# Fitting a minibinder to a DUF2226 protein from Methanothermobacter

This site posed the problem of covering a hydrophobic surface while accommodating the charged and polar groups around it. The target, a DUF2226 domain-containing protein from Methanothermobacter, offered nonpolar side chains from both strands and helices, bordered by acids, bases and exposed backbone.

Target sequence: MYMVVVFRGGPHRFHEFEEFVDDAGGLVIRKDVFSVNRGSYFLRNELRVLCVVPEAEEEKLKRTARRIKGEVERVSPGPETSEILMACLEVYDTLASTESWIEGEDLPFEGKVLERMVETELLESRKQGGSTQYRLKRD

Starting binder sequence: MDKLKILSLFAKALREAIKKGDTIDIKKLSYEEYKNSPLRKYFKKRLKKSSKGKKLSERKERHKFRLFKFIYKVLEEIV

Predicted complex (target, then binder):
């Protein structure tokens, strides 16, 4: 099971945090840099980093962040967003094992999730006899 | 290779591209556009170092690129 976290902290030792996430089997998906005004015209860069990390690593992740003077907040995205992320990982494995069309009803996901995957060209769909079938987009 | 490893290489390649001033809107980038972009060059470099001679077929590369793009779009909505 994975969790979504946001790291906030300075950039100096961020590479140590990123290395931990990679080693833990996670993903640093996006790193944003902001200039923060501290009221005395003092500016400093702050990172906001979106990650996906195995839940079992939560305590080690927090310790790693604190060691480099950062912090981690576990984000509880709506149930829909969590479902979509897990579906993306599971659907890919299922569909990557075959080139056959698979009935949408045989996939453990809601049709709206599957259609979002079609919109991003991850999947393609076709209608057959009143049902929708899916596979990884070939081209 | 680890389930998220390839996606991590895409994420690192994207950050390198942005740092070097390449203009890339990952959410709108088709696979064909990706193939002709600096992003692929950075990804392939990282893949070569990471895999120790294991190859990634173009079919698998295409599917993993599209998977990365999808995850990126979904997770962007959180931040």

The 79-residue binder met this surface mainly through its first and fourth helices and its C-terminal tail. Nothing here was measured; all structures and outcomes are predictions. Each step mutated the current lead, initially the starting binder, and was compared with it. Mutations always refer to the binder.

## Step 1: R15H and K64R

Weaker binding was computed for R15H with K64R, and the pair was dropped. In the first helix, R15 had formed a salt bridge with target E18 and a hydrogen bond to the backbone of target V28. The shorter histidine reached only target K31. In the fourth helix, R64 added a hydrogen bond to target Y92, which apparently did not compensate.

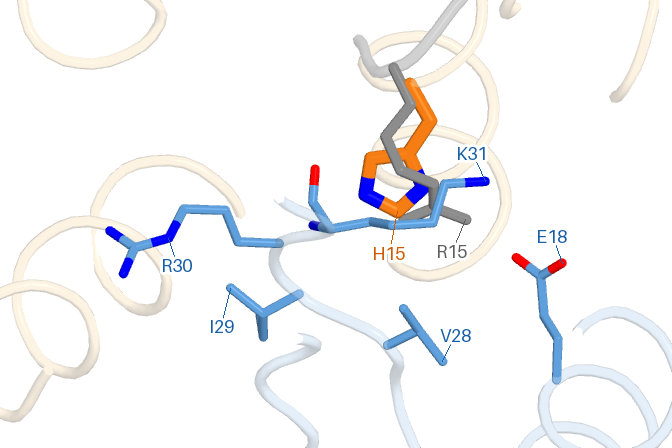
R15H beside target E18, V28 and K31, with the old side chain gray, the new one orange and target residues blue. Here and below, any dashes link polar atoms that lie close in one sampled model; only those that persist from model to model count as bonds in the text.

## Step 2: F68L and E76D

With F68L and E76D, predicted binding went down, so neither was kept. Binder F68 had rested against target I29, and E76 had paired with target R30. Both fourth-helix replacements kept the general chemistry but shortened the side chain, and neither held a steady contact, suggesting a problem of reach.

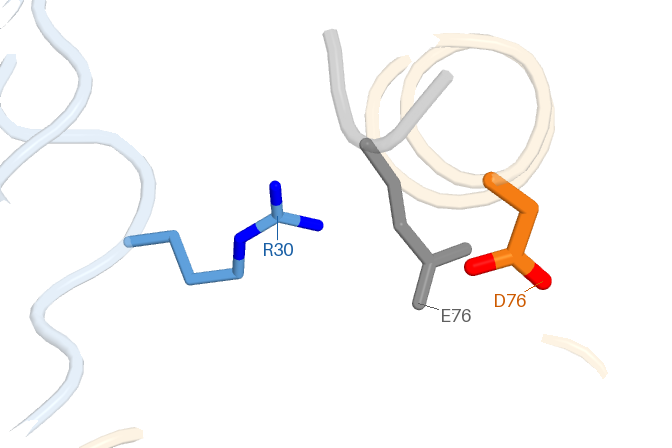
E76D beside target R30.

## Step 3: L7Y and K12Y

The modelled outcome of L7Y with K12Y was a large loss of binding, and the current lead stood. Binder L7 had lain against target L27, while K12 formed a salt bridge with target D22. Tyrosine adds bulk at the first position and removes the charge at the second, but the complex could not be modelled reliably enough to show which mattered.

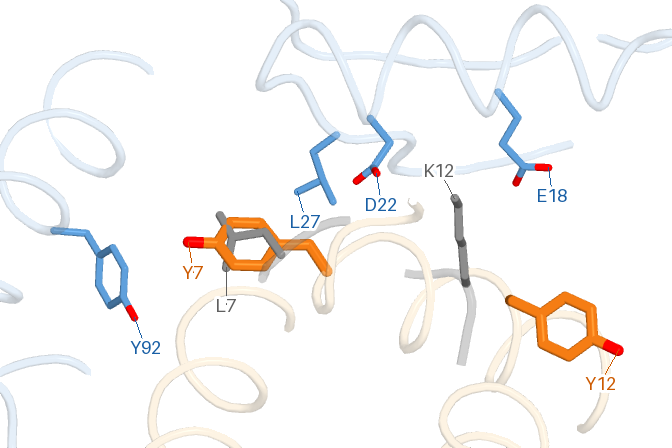
L7Y and K12Y with target E18, D22, L27 and Y92.

## Step 4: K3W and S30E

The affinity of the K3W, S30E variant was estimated to be lower than the current lead's, and it was discarded. Tryptophan kept the first-helix contact with target L89 and added Y92, but exchanged the salt bridge to target D93 for a hydrogen bond. Binder loop residue S30 had only grazed target E121, and glutamate found no steady partner. Binder R66 also slipped off target E121 and L122, so the cost may have been spread out.

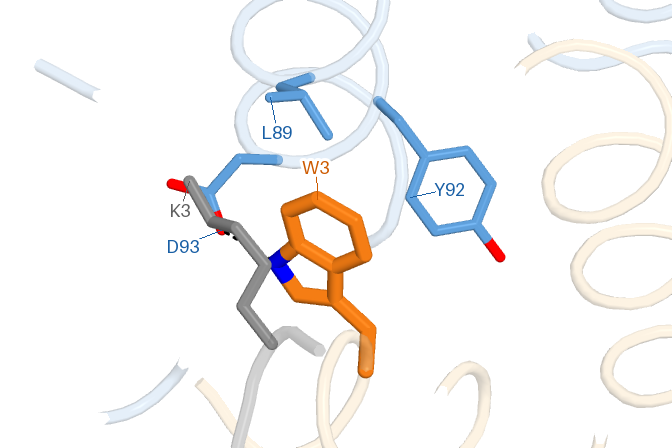
K3W near target L89, Y92 and D93, with the old binder superposed on the new pose.

## Step 5: K12R and E76K

Given K12R and E76K, binding was expected to diminish, and both were set aside. Binder R12 bridged target E18 as well as D22, a reasonable match for that acidic patch. E76K, however, replaced the salt bridge to target R30 with two neighboring positive charges, the likelier source of the penalty.

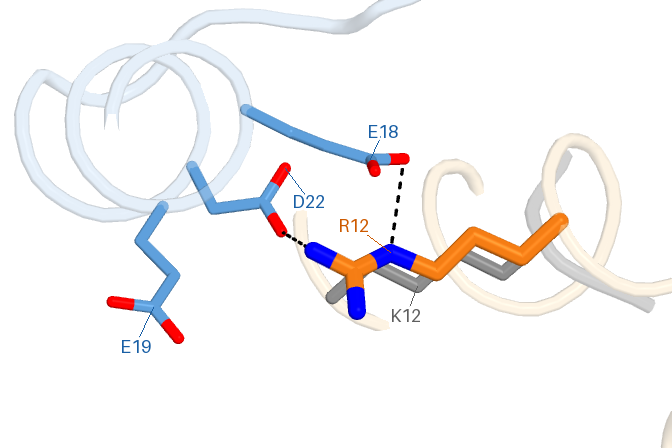
K12R beside target E18, E19 and D22.

## Step 6: R66W and I71A

Far weaker binding was computed for R66W with I71A, and the pair was dropped. From the fourth helix, R66 had hydrogen-bonded to the backbone of target E121, K137 and D139, while I71 sat against target L85 and C88. Tryptophan cannot reproduce that network, and alanine covers much less surface. No dependable pose emerged, so either could have been responsible.

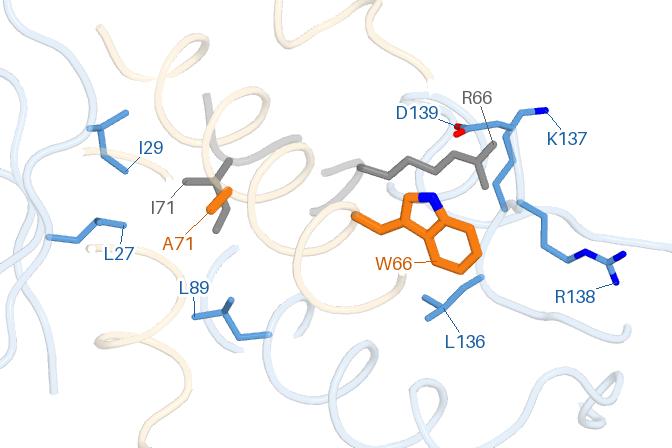
R66W and I71A with target residues including L27, I29, L89, K137 and D139.

## Step 7: H63N and V74L

With H63N and V74L, predicted binding went up sharply, and this variant became the current lead. In the fourth helix, N63 kept histidine's contacts with target Y92 and L136. V74 had touched only target I84, whereas the longer leucine also reached T81 and L85. Binder E76 and V79 gained backbone hydrogen bonds to target R30, although binder E77 lost its salt bridge to target R116. Better filling by leucine was a plausible explanation, but the two mutations were never separated.

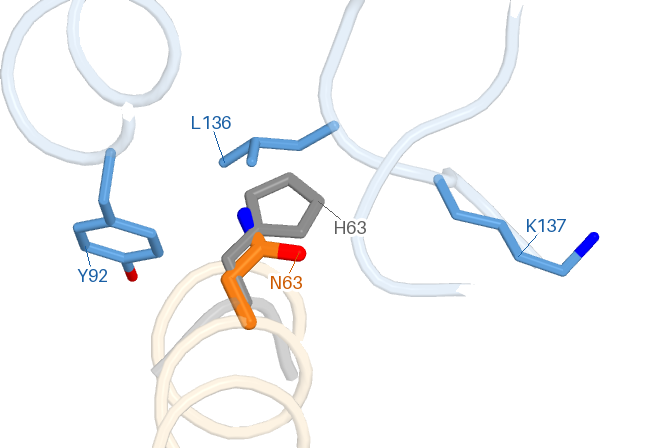
H63N beside target Y92, L136 and K137.

## Step 8: L7F and F70I

The modelled outcome of L7F with F70I was a large loss of binding, and neither was retained. The fourth-helix ring of F70 had spanned target I84, C88, M117, T120 and L122, a broad patch that isoleucine would struggle to cover. L7F again put an aromatic ring where leucine had met target L27. Without a trustworthy pose, both explanations remained conjectures.

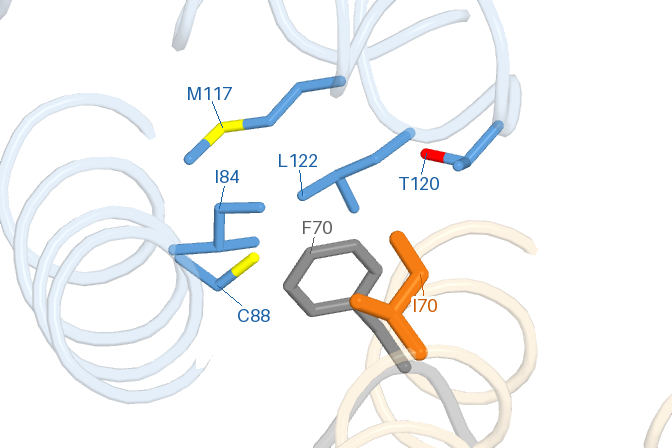
F70I among target I84, C88, M117, T120 and L122.

## Step 9: L7I and R15K

The L7I, R15K variant's affinity was estimated to be below the current lead's, so it was discarded. Binder I7 still touched target L27. K15 kept the positive charge but gave up target E18 and V28 for K31, much as histidine had. Binder L67 and I71 also lost contact with target C88, hinting that the fourth helix had shifted.

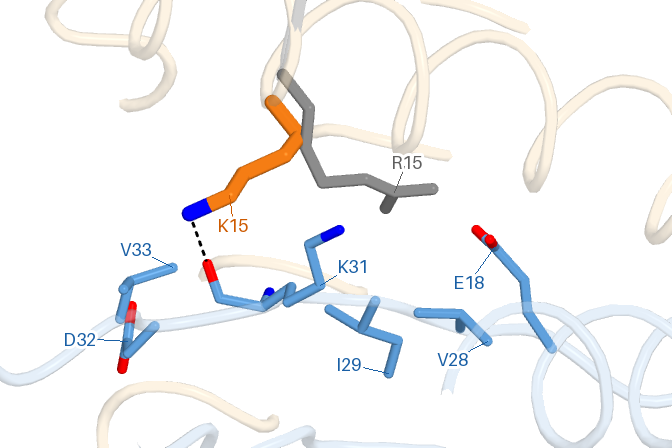
R15K near target E18, V28 and K31.

## Step 10: I78V and V79N

Given I78V and V79N, binding was expected to improve, and both entered the current lead. In the tail, V78 kept isoleucine's contacts with target L50 and P77 and gained a backbone hydrogen bond to target R30. Position 79 lost its own bond to R30 and its packing against target R48 and L50, instead hydrogen-bonding to R48 through its backbone. A polar end may have suited these arginines, though the contacts did not clearly explain the gain.

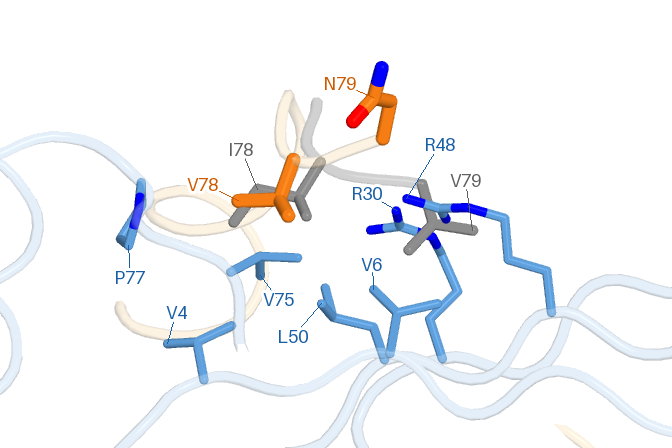
I78V and V79N near target R30, R48, L50 and P77.

## Step 11: S8I and R66K

Far weaker binding was computed for S8I with R66K, and the current lead stood. Isoleucine removed the first-helix hydroxyl that had bonded to target D22, leaving a greasy group near an acid. Lysine kept the charge at binder position 66, but lacked the branched tip that had engaged the backbone of target K137 and D139. The pose was too uncertain to apportion the loss.

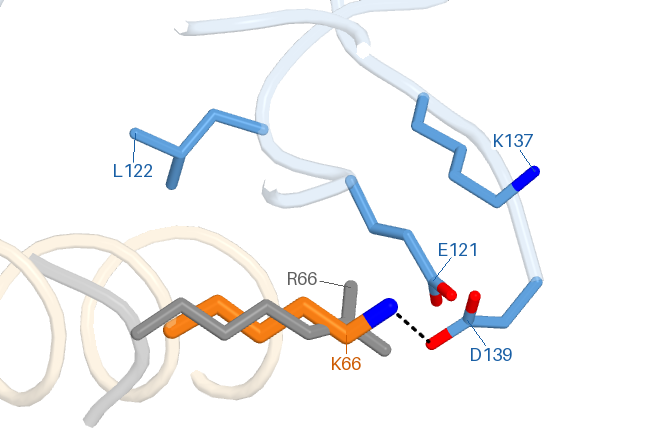
R66K near target E121, L122, K137 and D139.

## Step 12: A11Q and N79H

With A11Q and N79H, predicted binding went down, and both were dropped. In the first helix, A11 had only skimmed the target strand, and glutamine reached it to hydrogen-bond with the backbone of V28 and I29. Yet binder R15 lost its own bond to V28, and H79 lost the bond to target R48. The glutamine may simply have displaced an existing interaction.

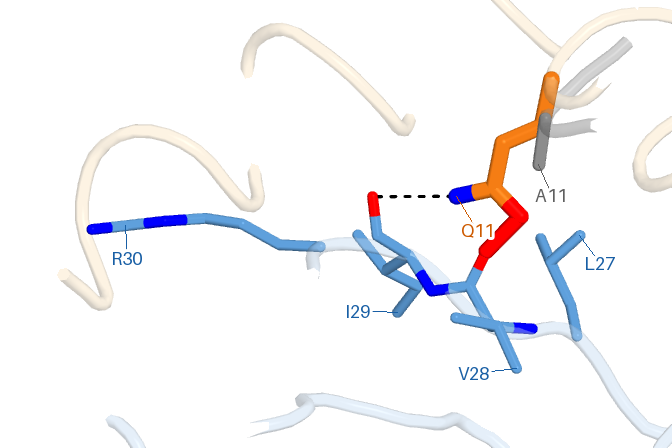
A11Q beside target L27, V28, I29 and R30.

## Step 13: L4M and R15F

The modelled outcome of L4M with R15F was a gain in binding, making this the current lead. In the first helix, M4 kept target Y2 but let go of G26 and L27. F15 gave up the bonds to target E18 and V28 and lay against K31, removing the like-charge encounter that R15 had acquired there. Binder K5 also gained a hydrogen bond to the backbone of target D22. A neutral ring against lysine's aliphatic stem may have helped, although methionine's share was unknown.

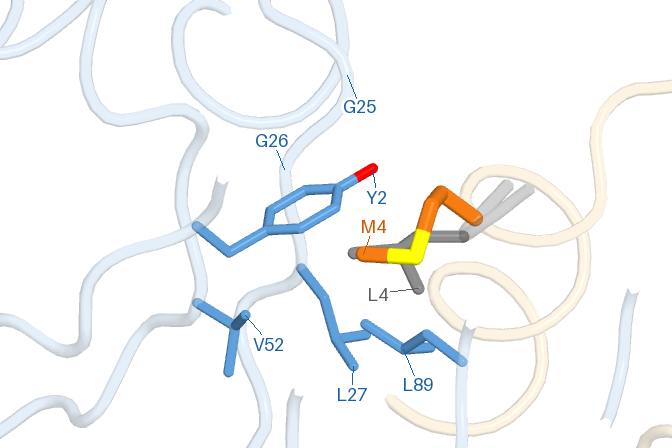
L4M near target Y2, G26 and L27.

## Step 14: K12R and L75F

The affinity of the K12R, L75F variant was estimated to be lower than the current lead's, and it was set aside. Binder R12 again bridged target E18 and D22. Near the end of the fourth helix, F75 kept leucine's backbone bond to target R30 and added contacts with V4, I29, L50, V52, T81 and L85. These gains did not explain the result; perhaps the ring crowded the pocket.

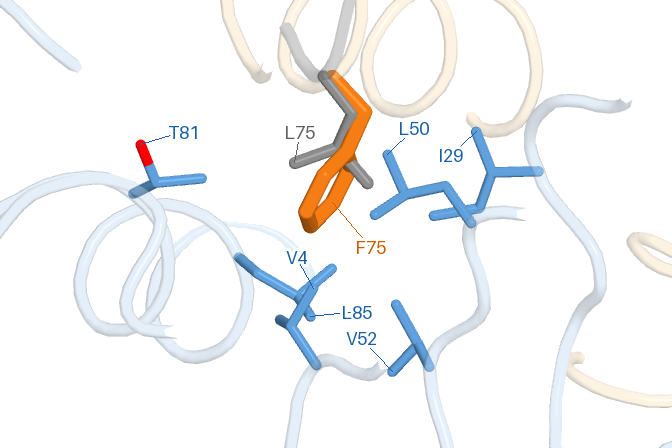
L75F among target V4, I29, L50, V52, T81 and L85.

## Step 15: R66L and L75I

Given R66L and L75I, binding was expected to fall steeply, and neither was kept. Binder L66 retained only target L122, losing the backbone bonds to K137 and D139. I75 touched target V4, I29, L50 and V52 but lost the backbone bond to R30. Binder R62 also released target R138, and binder I71 left target I29 and C88, suggesting that the helix had loosened along its length.

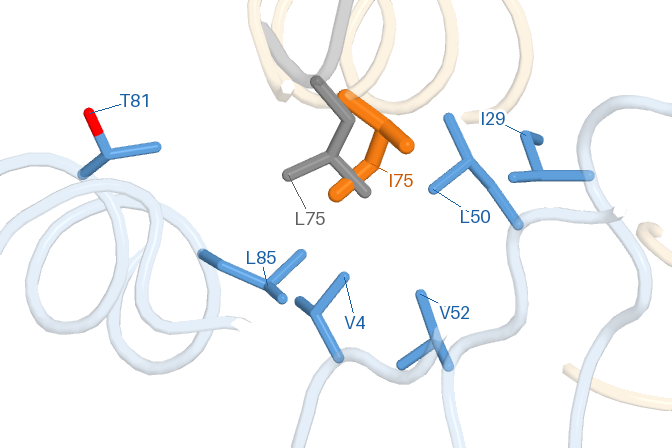
L75I among target V4, I29, L50 and V52.

## Step 16: F15L and I71M

Weaker binding was computed for F15L with I71M, and the pair was dropped. Binder L15 still met target K31, though with a smaller, nonaromatic surface. M71 kept target L85 but traded I29 and C88 for L89. Branched isoleucine may have fitted better between the target's strand and helix.

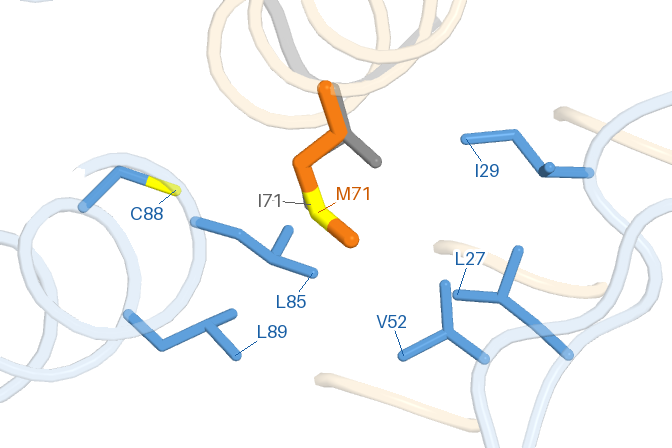
I71M among target I29, L85, C88 and L89.

## Step 17: K12R and R66M

With K12R and R66M, predicted binding stayed about the same, and the current lead was retained. Binder R12 once more paired with target E18 and D22. M66 lost arginine's backbone hydrogen bonds but lay along target E121 and L122. Either those bonds were dispensable given a long, flexible replacement, or R12 offset their loss.

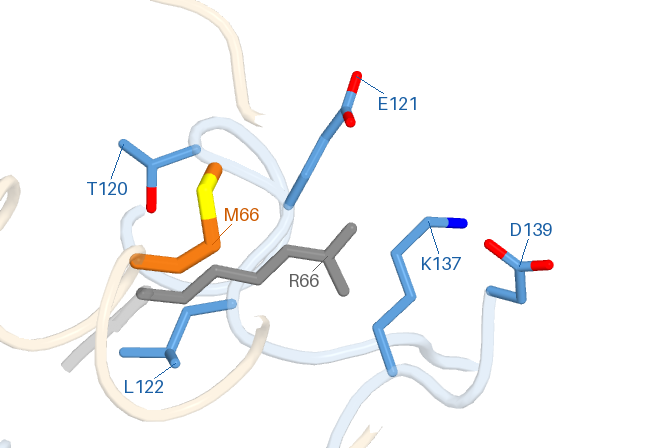
R66M near target E121, L122, K137 and D139.

## What this target wants from a binder

The best design came from step 13 and carried L4M, R15F, H63N, V74L, I78V and V79N. It was predicted to bind far better than the starting binder, with a confidently modelled interface.

Final binder sequence: MDKMKILSLFAKALFEAIKKGDTIDIKKLSYEEYKNSPLRKYFKKRLKKSSKGKKLSERKERNKFRLFKFIYKLLEEVN

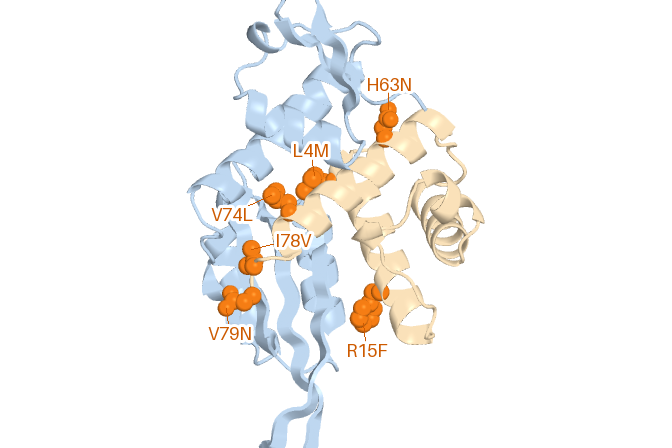
The whole final complex, with the target pale blue, the binder pale orange and side chains that differ from the start as orange spheres.

Because mutations came in pairs, single-position preferences remain inferences. The predictions favored a closely fitted hydrophobic face on the binder's fourth helix: aromatic F70 across target I84, C88, M117 and L122, branched I71 between target I29 and L85, and L74 reaching target T81, I84 and L85. Binder L67 and F68 extended that face, and N63 sufficed against target Y92. At binder position 75, leucine was preferred to residues that made more contacts.

Along the first helix, the predictions favored leucine at 7 against target L27, a small residue at 11, and phenylalanine at 15 against target K31, accompanied by methionine at 4. The acidic rim was matched by binder K3 at target D93, S8 and K12 at target D22, and R59 at target E99. Binder position 66 suited a long side chain, arginine or possibly methionine. Target R30 was held by the backbone of binder L75 and E76, ahead of a tail ending in valine and asparagine.

The predictions argued against aromatic rings at binder position 7, shorter side chains at 68, 70 and 71, and a positive charge facing target R30. They also warned against choosing a mutation for its added contacts alone, since several such variants were predicted to bind more weakly.